Biochemist: The target is a site-specific integrase from Paenibacillaceae.

Target sequence: MTKRCIDDLIDSFTVYLEINRNYSKGTVENYNRTMVRLASWLKETRNITYIEDITANDLQLFLGTLKHPKHTTNTNKRHPKLGTVFAATTRARIISSIKQFFKWAVKQQYLRYDVSQL

Starting nanobody, numbered sequentially: QVQLQESGGGLVQAGGSLRVSCAASGRTFDDLAMAWFRQAPGKEREFLAAMRRFGVTHYGDSVRGRFTISRDYAKNSVDLQLDGLRPEDTAVYYCAAMYFFFSGSPEESVDYWGQGTQVTVSS

Modelled complex:
Amino acid sequence: MTKRCIDDLIDSFTVYLEINRNYSKGTVENYNRTMVRLASWLKETRNITYIEDITANDLQLFLGTLKHPKHTTNTNKRHPKLGTVFAATTRARIISSIKQFFKWAVKQQYLRYDVSQL
Amino acid sequence: QVQLQESGGGLVQAGGSLRVSCAASGRTFDDLAMAWFRQAPGKEREFLAAMRRFGVTHYGDSVRGRFTISRDYAKNSVDLQLDGLRPEDTAVYYCAAMYFFFSGSPEESVDYWGQGTQVTVSS
Repeated sequence: MTKRCIDDLIDSFTVYLEINRNYSKGTVENYNRTMVRLASWLKETRNITYIEDITANDLQLFLGTLKHPKHTTNTNKRHPKLGTVFAATTRARIISSIKQFFKWAVKQQYLRYDVSQL
Repeated sequence: QVQLQESGGGLVQAGGSLRVSCAASGRTFDDLAMAWFRQAPGKEREFLAAMRRFGVTHYGDSVRGRFTISRDYAKNSVDLQLDGLRPEDTAVYYCAAMYFFFSGSPEESVDYWGQGTQVTVSS
């Protein structure tokens, strides 16, 4: 049984959003950027390249990375610099984009169940 | 910083075939969508084919079935195979690269252009 590469599915999902959903360029680009960020993180941090290997825990860990504050101010702070803190509305859009991807993947029968539902 | 170099253009008889190639240099080549366009004298630039970052392909209506986009991973290049050539295919063929390809406005998506290679089809 052949596992499916996350990268291949991102391209297919992007086409689905553009063609079947007729979304605007900006909207499709934002979905694509979100999925590329997730895919890169999964590969580099979790050594995951196949969609079947993604667990709910992997997704929770990824979402946790969106909450780390970015420290770009003076040296009076006692904590080390961390990544960008996304606004709550931006994090919600990222979560929604990921859920749409997995919902689409289940509908296309690339997965049997939607791991993004927790 | 991406530099694109086209090659493989030339003169070919009608009905013939030609392969044009585009080599990209830069640390982000694998992160780019690649495309081919052409421009005949006095005409607007025309979208021919694209390959998204992860390999999904798109074709313009006028060339579907005759042209084939492919990637040569050994040469780190993106090629366009031109089959069934006609005199009206005579144009400068341009390689293009972009961070995000959108088929509804392919030319607006382009971030980097090559210098072009001439393809001439004699009758």

All structures and binding effects here are computed rather than measured.

What happens with Arg52Asn and Val56Ser in the nanobody's CDR2?

Structural biologist: This mutant is much less likely to bind, by the model, and has no reliable pose. In the starting design, our reference, Arg52 forms a salt bridge with target Glu18 and lies against Asp11 and Val15. Val56 meets target Asp11 through packing and a backbone hydrogen bond. Losing the positive charge may matter, but the two replacements cannot be separated.

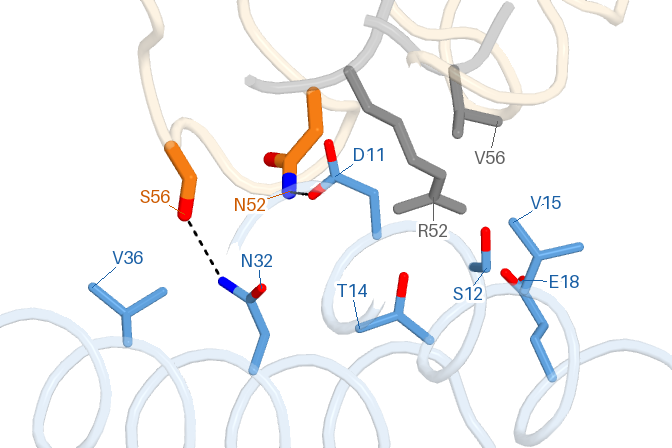
Arg52Asn and Val56Ser near target Asp11, Val15 and Glu18, with old side chains gray, new ones orange and target residues blue. The close-ups each come from a single predicted structure, whose polar contacts are dashed; only those that persist from model to model count as bonds in the text.

Biochemist: What about Val56Met alone?

Structural biologist: It is predicted to bind much more tightly and becomes the reference. Met56 keeps the contacts with target Asp11 and also reaches Ser12 and Val15, so the longer, flexible side chain probably covers more of the helix. The gain comes even though binder Arg52 leaves target Val15, and binder Phe54 and Gly55 lose backbone hydrogen bonds to Asp11 in this model.

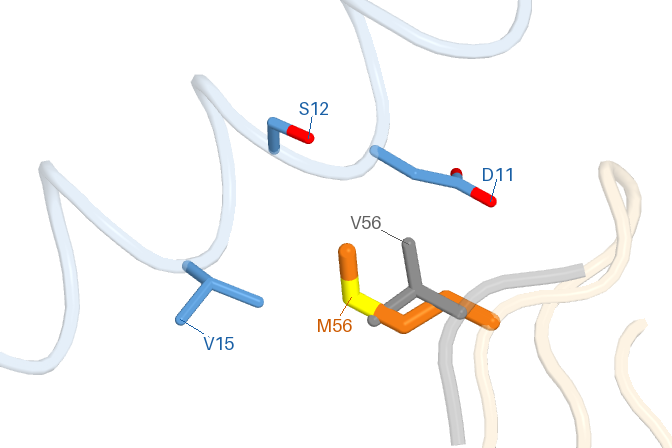
Val56Met beside target Asp11, Ser12 and Val15.

Biochemist: And Tyr99Thr with Ser103Gly, in CDR3?

Structural biologist: The pair is favored by the calculation, and both join Met56 in the reference. Neither tyrosine nor threonine at 99 touches the target consistently. Gly103 gives up serine's side-chain hydrogen bond to target Glu18 but keeps the backbone one. The contacts don't explain the gain, and either replacement could be responsible.

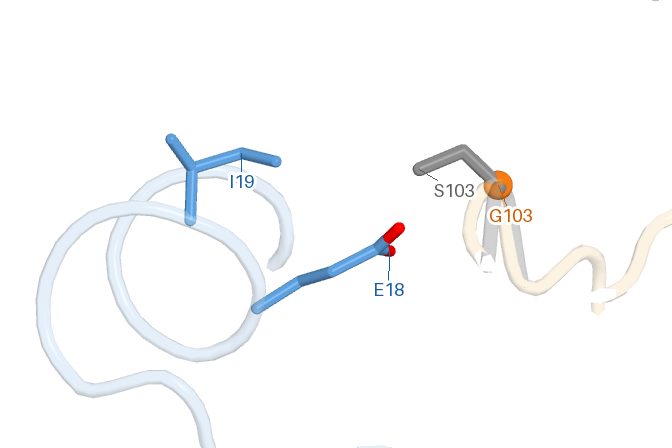
Ser103Gly beside target Glu18 and Ile19.

Biochemist: How does Phe54Val with Gly104Trp fare?

Structural biologist: It is far inferior by the score, with no dependable pose. In the reference, Phe54 of CDR2 rests on target Asp7, Ile10, Asp11 and Val36, while the backbone of Gly104 in CDR3 hydrogen-bonds to target Glu18. Valine may be too short for the first site, or tryptophan too bulky for the second.

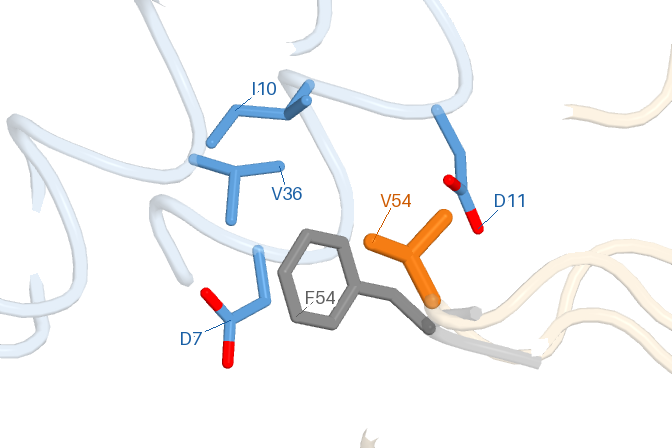
Phe54Val, overlaid on the reference pose, near target Asp7, Ile10, Asp11 and Val36.

Biochemist: Suppose the binder takes Met56Asn and Phe102Gly.

Structural biologist: The calculation strongly disfavors that mutant and cannot place it confidently. Met56 sits against target Asp11 and Ser12 in the reference, and Phe102 of CDR3 spans target Glu18, Ser24, Lys25 and Val28. Shortening one side chain and deleting the other presumably sacrifices packing in both loops.

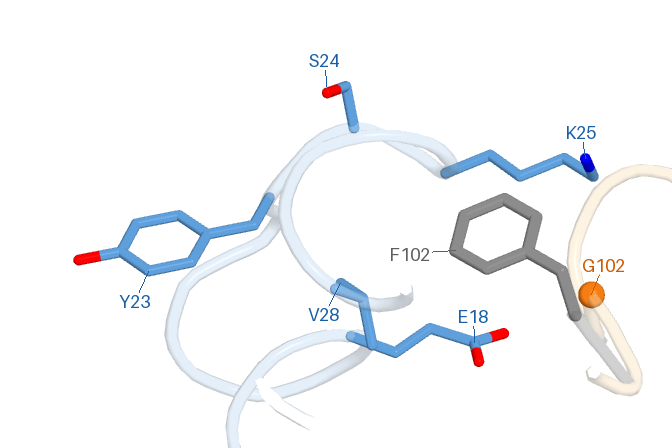
Phe102Gly, overlaid on the reference pose, near target Glu18, Ser24, Lys25 and Val28.

Biochemist: What does Gly103Pro do in CDR3?

Structural biologist: Predicted binding is much weaker, and the pose becomes uncertain. Gly103 makes a backbone hydrogen bond to target Glu18. Proline has no amide hydrogen to offer a carboxylate and also restricts the backbone, so it probably disrupts that bond or the loop's shape.

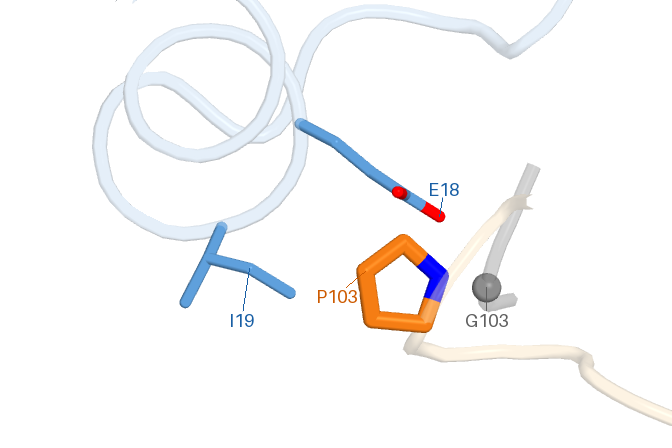
Gly103Pro beside target Glu18 and Ile19.

Biochemist: How about Phe54Leu in CDR2 with Phe100Leu in CDR3?

Structural biologist: By the model, binding is far less likely, and no convincing pose emerges. Phe100 normally lies across target Thr14, Val28, Glu29 and Asn32, while Phe54 covers the patch around target Ile10 and Val36. Leucine is still hydrophobic, which suggests that at least one site needs the breadth of a flat ring.

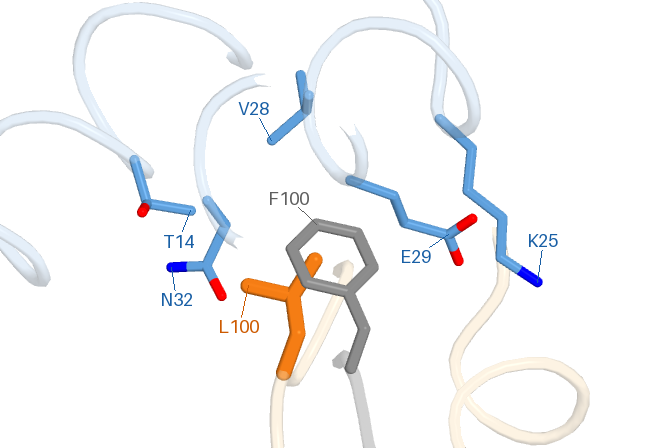
Phe100Leu among target Thr14, Val28, Glu29 and Asn32.

Biochemist: And Phe54Trp by itself?

Structural biologist: That mutant is predicted to bind more weakly. Trp54 keeps target Asp7, Ile10 and Val36 and adds a hydrogen bond to Asp7, but no longer packs against Asp11. Binder Arg53 also loses target Val36, and binder Met56 loses its backbone bond to Asp11. The larger ring seems to displace CDR2, costing more than the new bond returns.

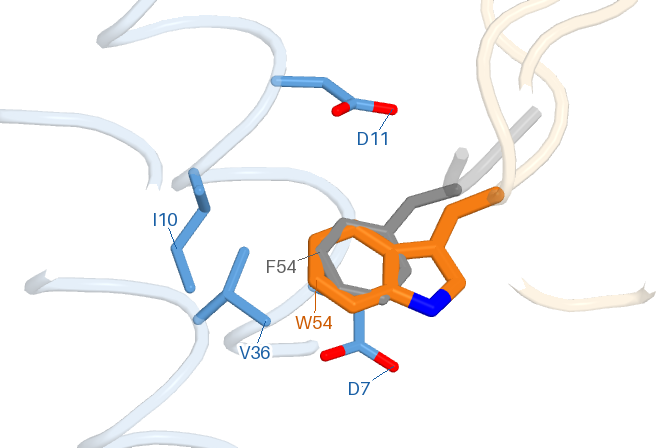
Phe54Trp among target Asp7, Ile10, Asp11 and Val36.

Biochemist: What if Phe54Trp is combined with Gly104Pro?

Structural biologist: The combination is heavily disfavored by the calculation and yields no trustworthy pose. Tryptophan alone is less damaging, so the proline probably adds to the harm. As at 103, it removes the amide hydrogen from a binder position whose backbone bonds to target Glu18.

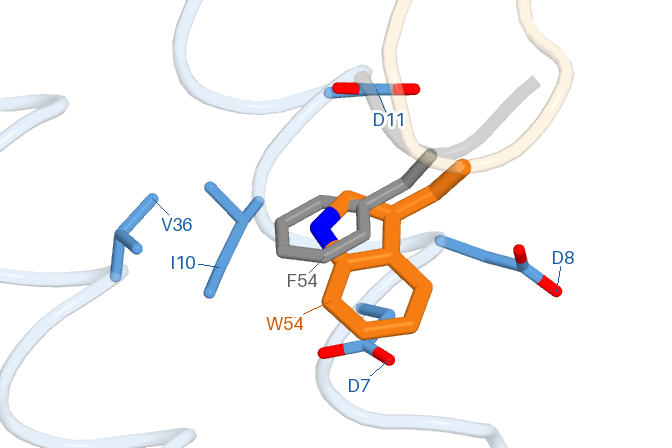
Phe54Trp in the double mutant, overlaid on the reference pose, near target Asp7, Ile10, Asp11 and Val36.

Biochemist: How do Phe54Lys and Gly103Asn compare with the reference?

Structural biologist: Together they are inferior by the score. Lys54 forms a salt bridge with target Asp7, as does binder Arg53, but the ring's contacts with Ile10, Asp11 and Val36 disappear. Asn103 keeps the backbone bond to target Glu18. Meanwhile, binder Arg52 loses its bridge to Glu18, and Met56 its backbone bond to target Asp11. Charge pairing seems a poor trade for that packing, though the asparagine may share the blame.

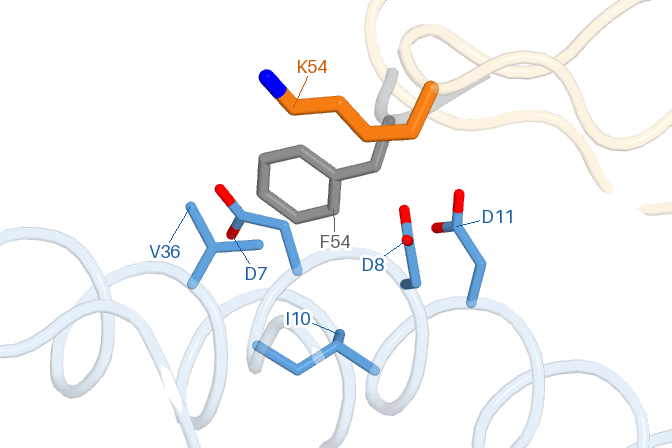
Phe54Lys near target Asp7, Ile10, Asp11 and Val36.

Biochemist: What comes of Gly104Phe with Ser109Ala, both in CDR3?

Structural biologist: This mutant is predicted to bind far more weakly, without a settled pose. Ser109 only grazes target Lys25, whereas Gly104 holds target Glu18 through its backbone. Tryptophan, proline and phenylalanine at 104 all accompany large losses, hinting at a need for glycine's small size or flexibility, but each comes with a second replacement.

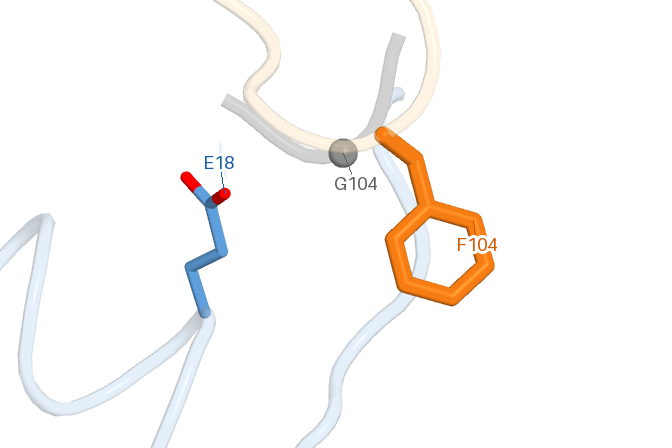
Gly104Phe, overlaid on the reference pose, beside target Glu18.

Biochemist: And His58Arg, in CDR2?

Structural biologist: The model rates it much less likely to bind and finds no reliable placement. His58 only brushes target Val15, so the contacts don't account for so large an effect. Although the target's Glu18 is nearby, an extra positive charge here brings no predicted benefit.

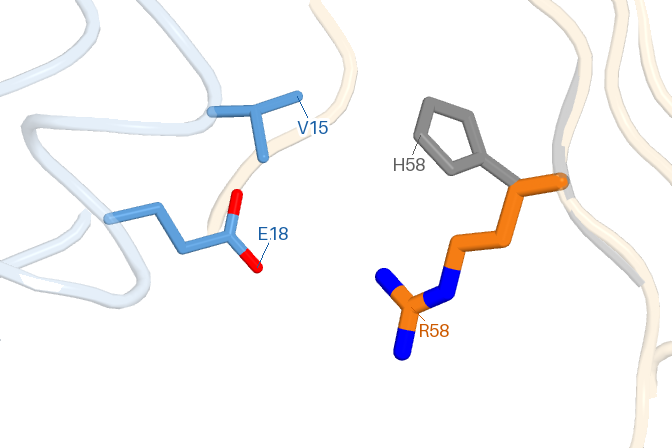
His58Arg, overlaid on the reference pose, near target Val15 and Glu18.

Biochemist: What about Phe102Ile with Gly103Ser?

Structural biologist: The calculation disfavors the pair. Ile102 still touches target Glu18 and Lys25 but misses Ser24 and Val28, which the ring reaches. Ser103 regains its side-chain hydrogen bond to target Glu18, and that does not rescue the mutant. Reduced packing is a plausible cause, but the serine also reverses part of an earlier favored pair.

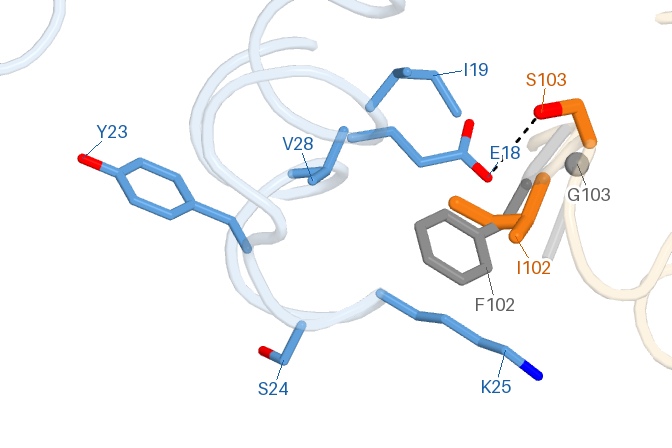
Phe102Ile and Gly103Ser near target Glu18, Ser24, Lys25 and Val28.

Biochemist: How does Glu108Tyr do, farther along CDR3?

Structural biologist: By the score it is greatly inferior, and its pose is unresolved. Glu108 makes only marginal contact with target Lys25. Its negative charge might complement that lysine or support the loop, but so light a contact leaves the result unexplained.

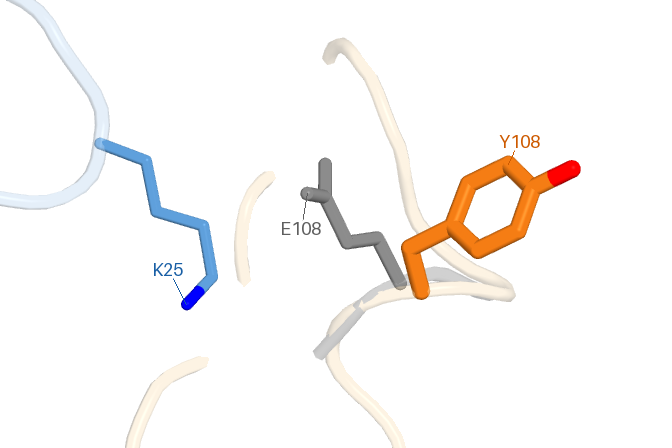
Glu108Tyr, overlaid on the reference pose, near target Lys25.

Biochemist: And Arg53Trp, in CDR2?

Structural biologist: Binding is predicted to be much weaker, with no credible pose. Arg53 leans on target Val36 in the reference. Tryptophan might seem suited to a valine, but its rigid bulk may fit poorly beside binder Phe54, and it removes a positive charge near an acidic stretch of the target.

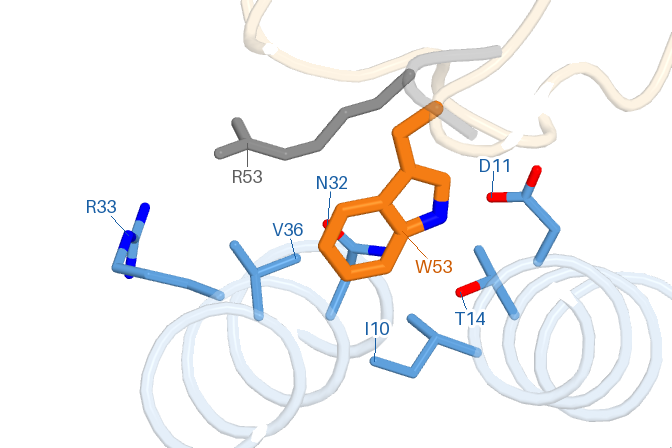
Arg53Trp, overlaid on the reference pose, near target Asp11, Asn32 and Val36.

Biochemist: What happens with Arg53Lys and Phe100Tyr?

Structural biologist: This mutant is strongly disfavored by the calculation. Lys53 keeps the charge but only skims target Asn32 and Val36. Tyr100 retains the ring's contacts and adds a hydrogen bond to target Glu18, while binder Phe102 loses target Val28. The hydroxyl may shift CDR3, or lysine may pack less well than arginine, and the pair cannot tell us which.

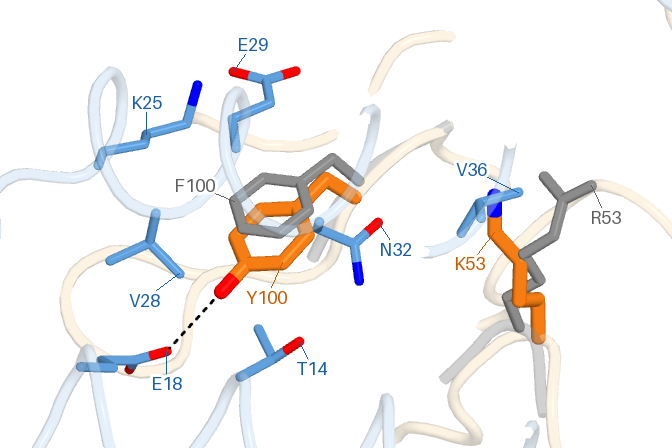
Phe100Tyr and Arg53Lys near target Glu18, Val28, Asn32 and Val36.

Biochemist: Which design is best overall?

Structural biologist: The one carrying Val56Met, Tyr99Thr and Ser103Gly. It is predicted to bind much more tightly than the starting nanobody, and its modelled interface is confident.

Final sequence: QVQLQESGGGLVQAGGSLRVSCAASGRTFDDLAMAWFRQAPGKEREFLAAMRRFGMTHYGDSVRGRFTISRDYAKNSVDLQLDGLRPEDTAVYYCAAMTFFFGGSPEESVDYWGQGTQVTVSS

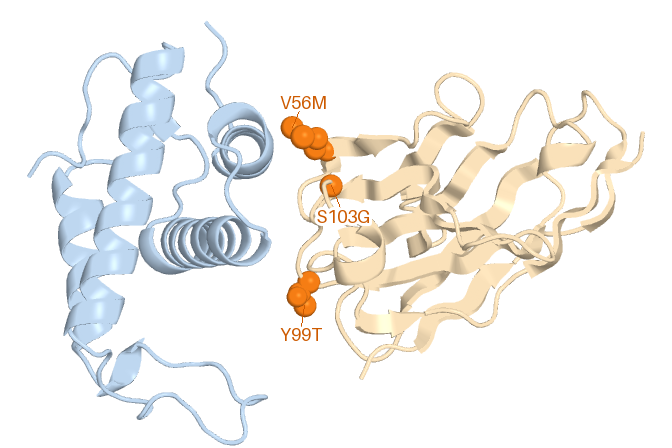
The whole final complex, with the target pale blue, the binder pale orange and side chains that differ from the start as orange spheres.

Biochemist: So what does this target want from a binder?

Structural biologist: The predictions favor three phenylalanines on a mostly helical surface. Binder Phe54 covers target Asp7, Ile10, Asp11 and Val36; Phe100 covers Thr14, Val28, Glu29 and Asn32; and Phe102 covers Glu18, Ser24, Lys25 and Val28. Beside them, the model prefers methionine at 56, against target Asp11 and Ser12, and arginine at 53, against target Val36.

Two target carboxylates anchor the polar contacts. Asp11 takes backbone hydrogen bonds from binder Gly55 and Met56 in the final model. Glu18 pairs with binder Arg52 and the backbones of Gly103 and Gly104.

The calculations argue against proline at 103 and, less directly, against proline or bulk at 104 and shrinking the aromatic rings. They also disfavor tryptophan at 53 or 54, arginine at 58 and tyrosine at 108, even though the last two positions hardly touch the target. An added hydrogen bond or salt bridge does not pay off in these predictions when existing packing is lost with it.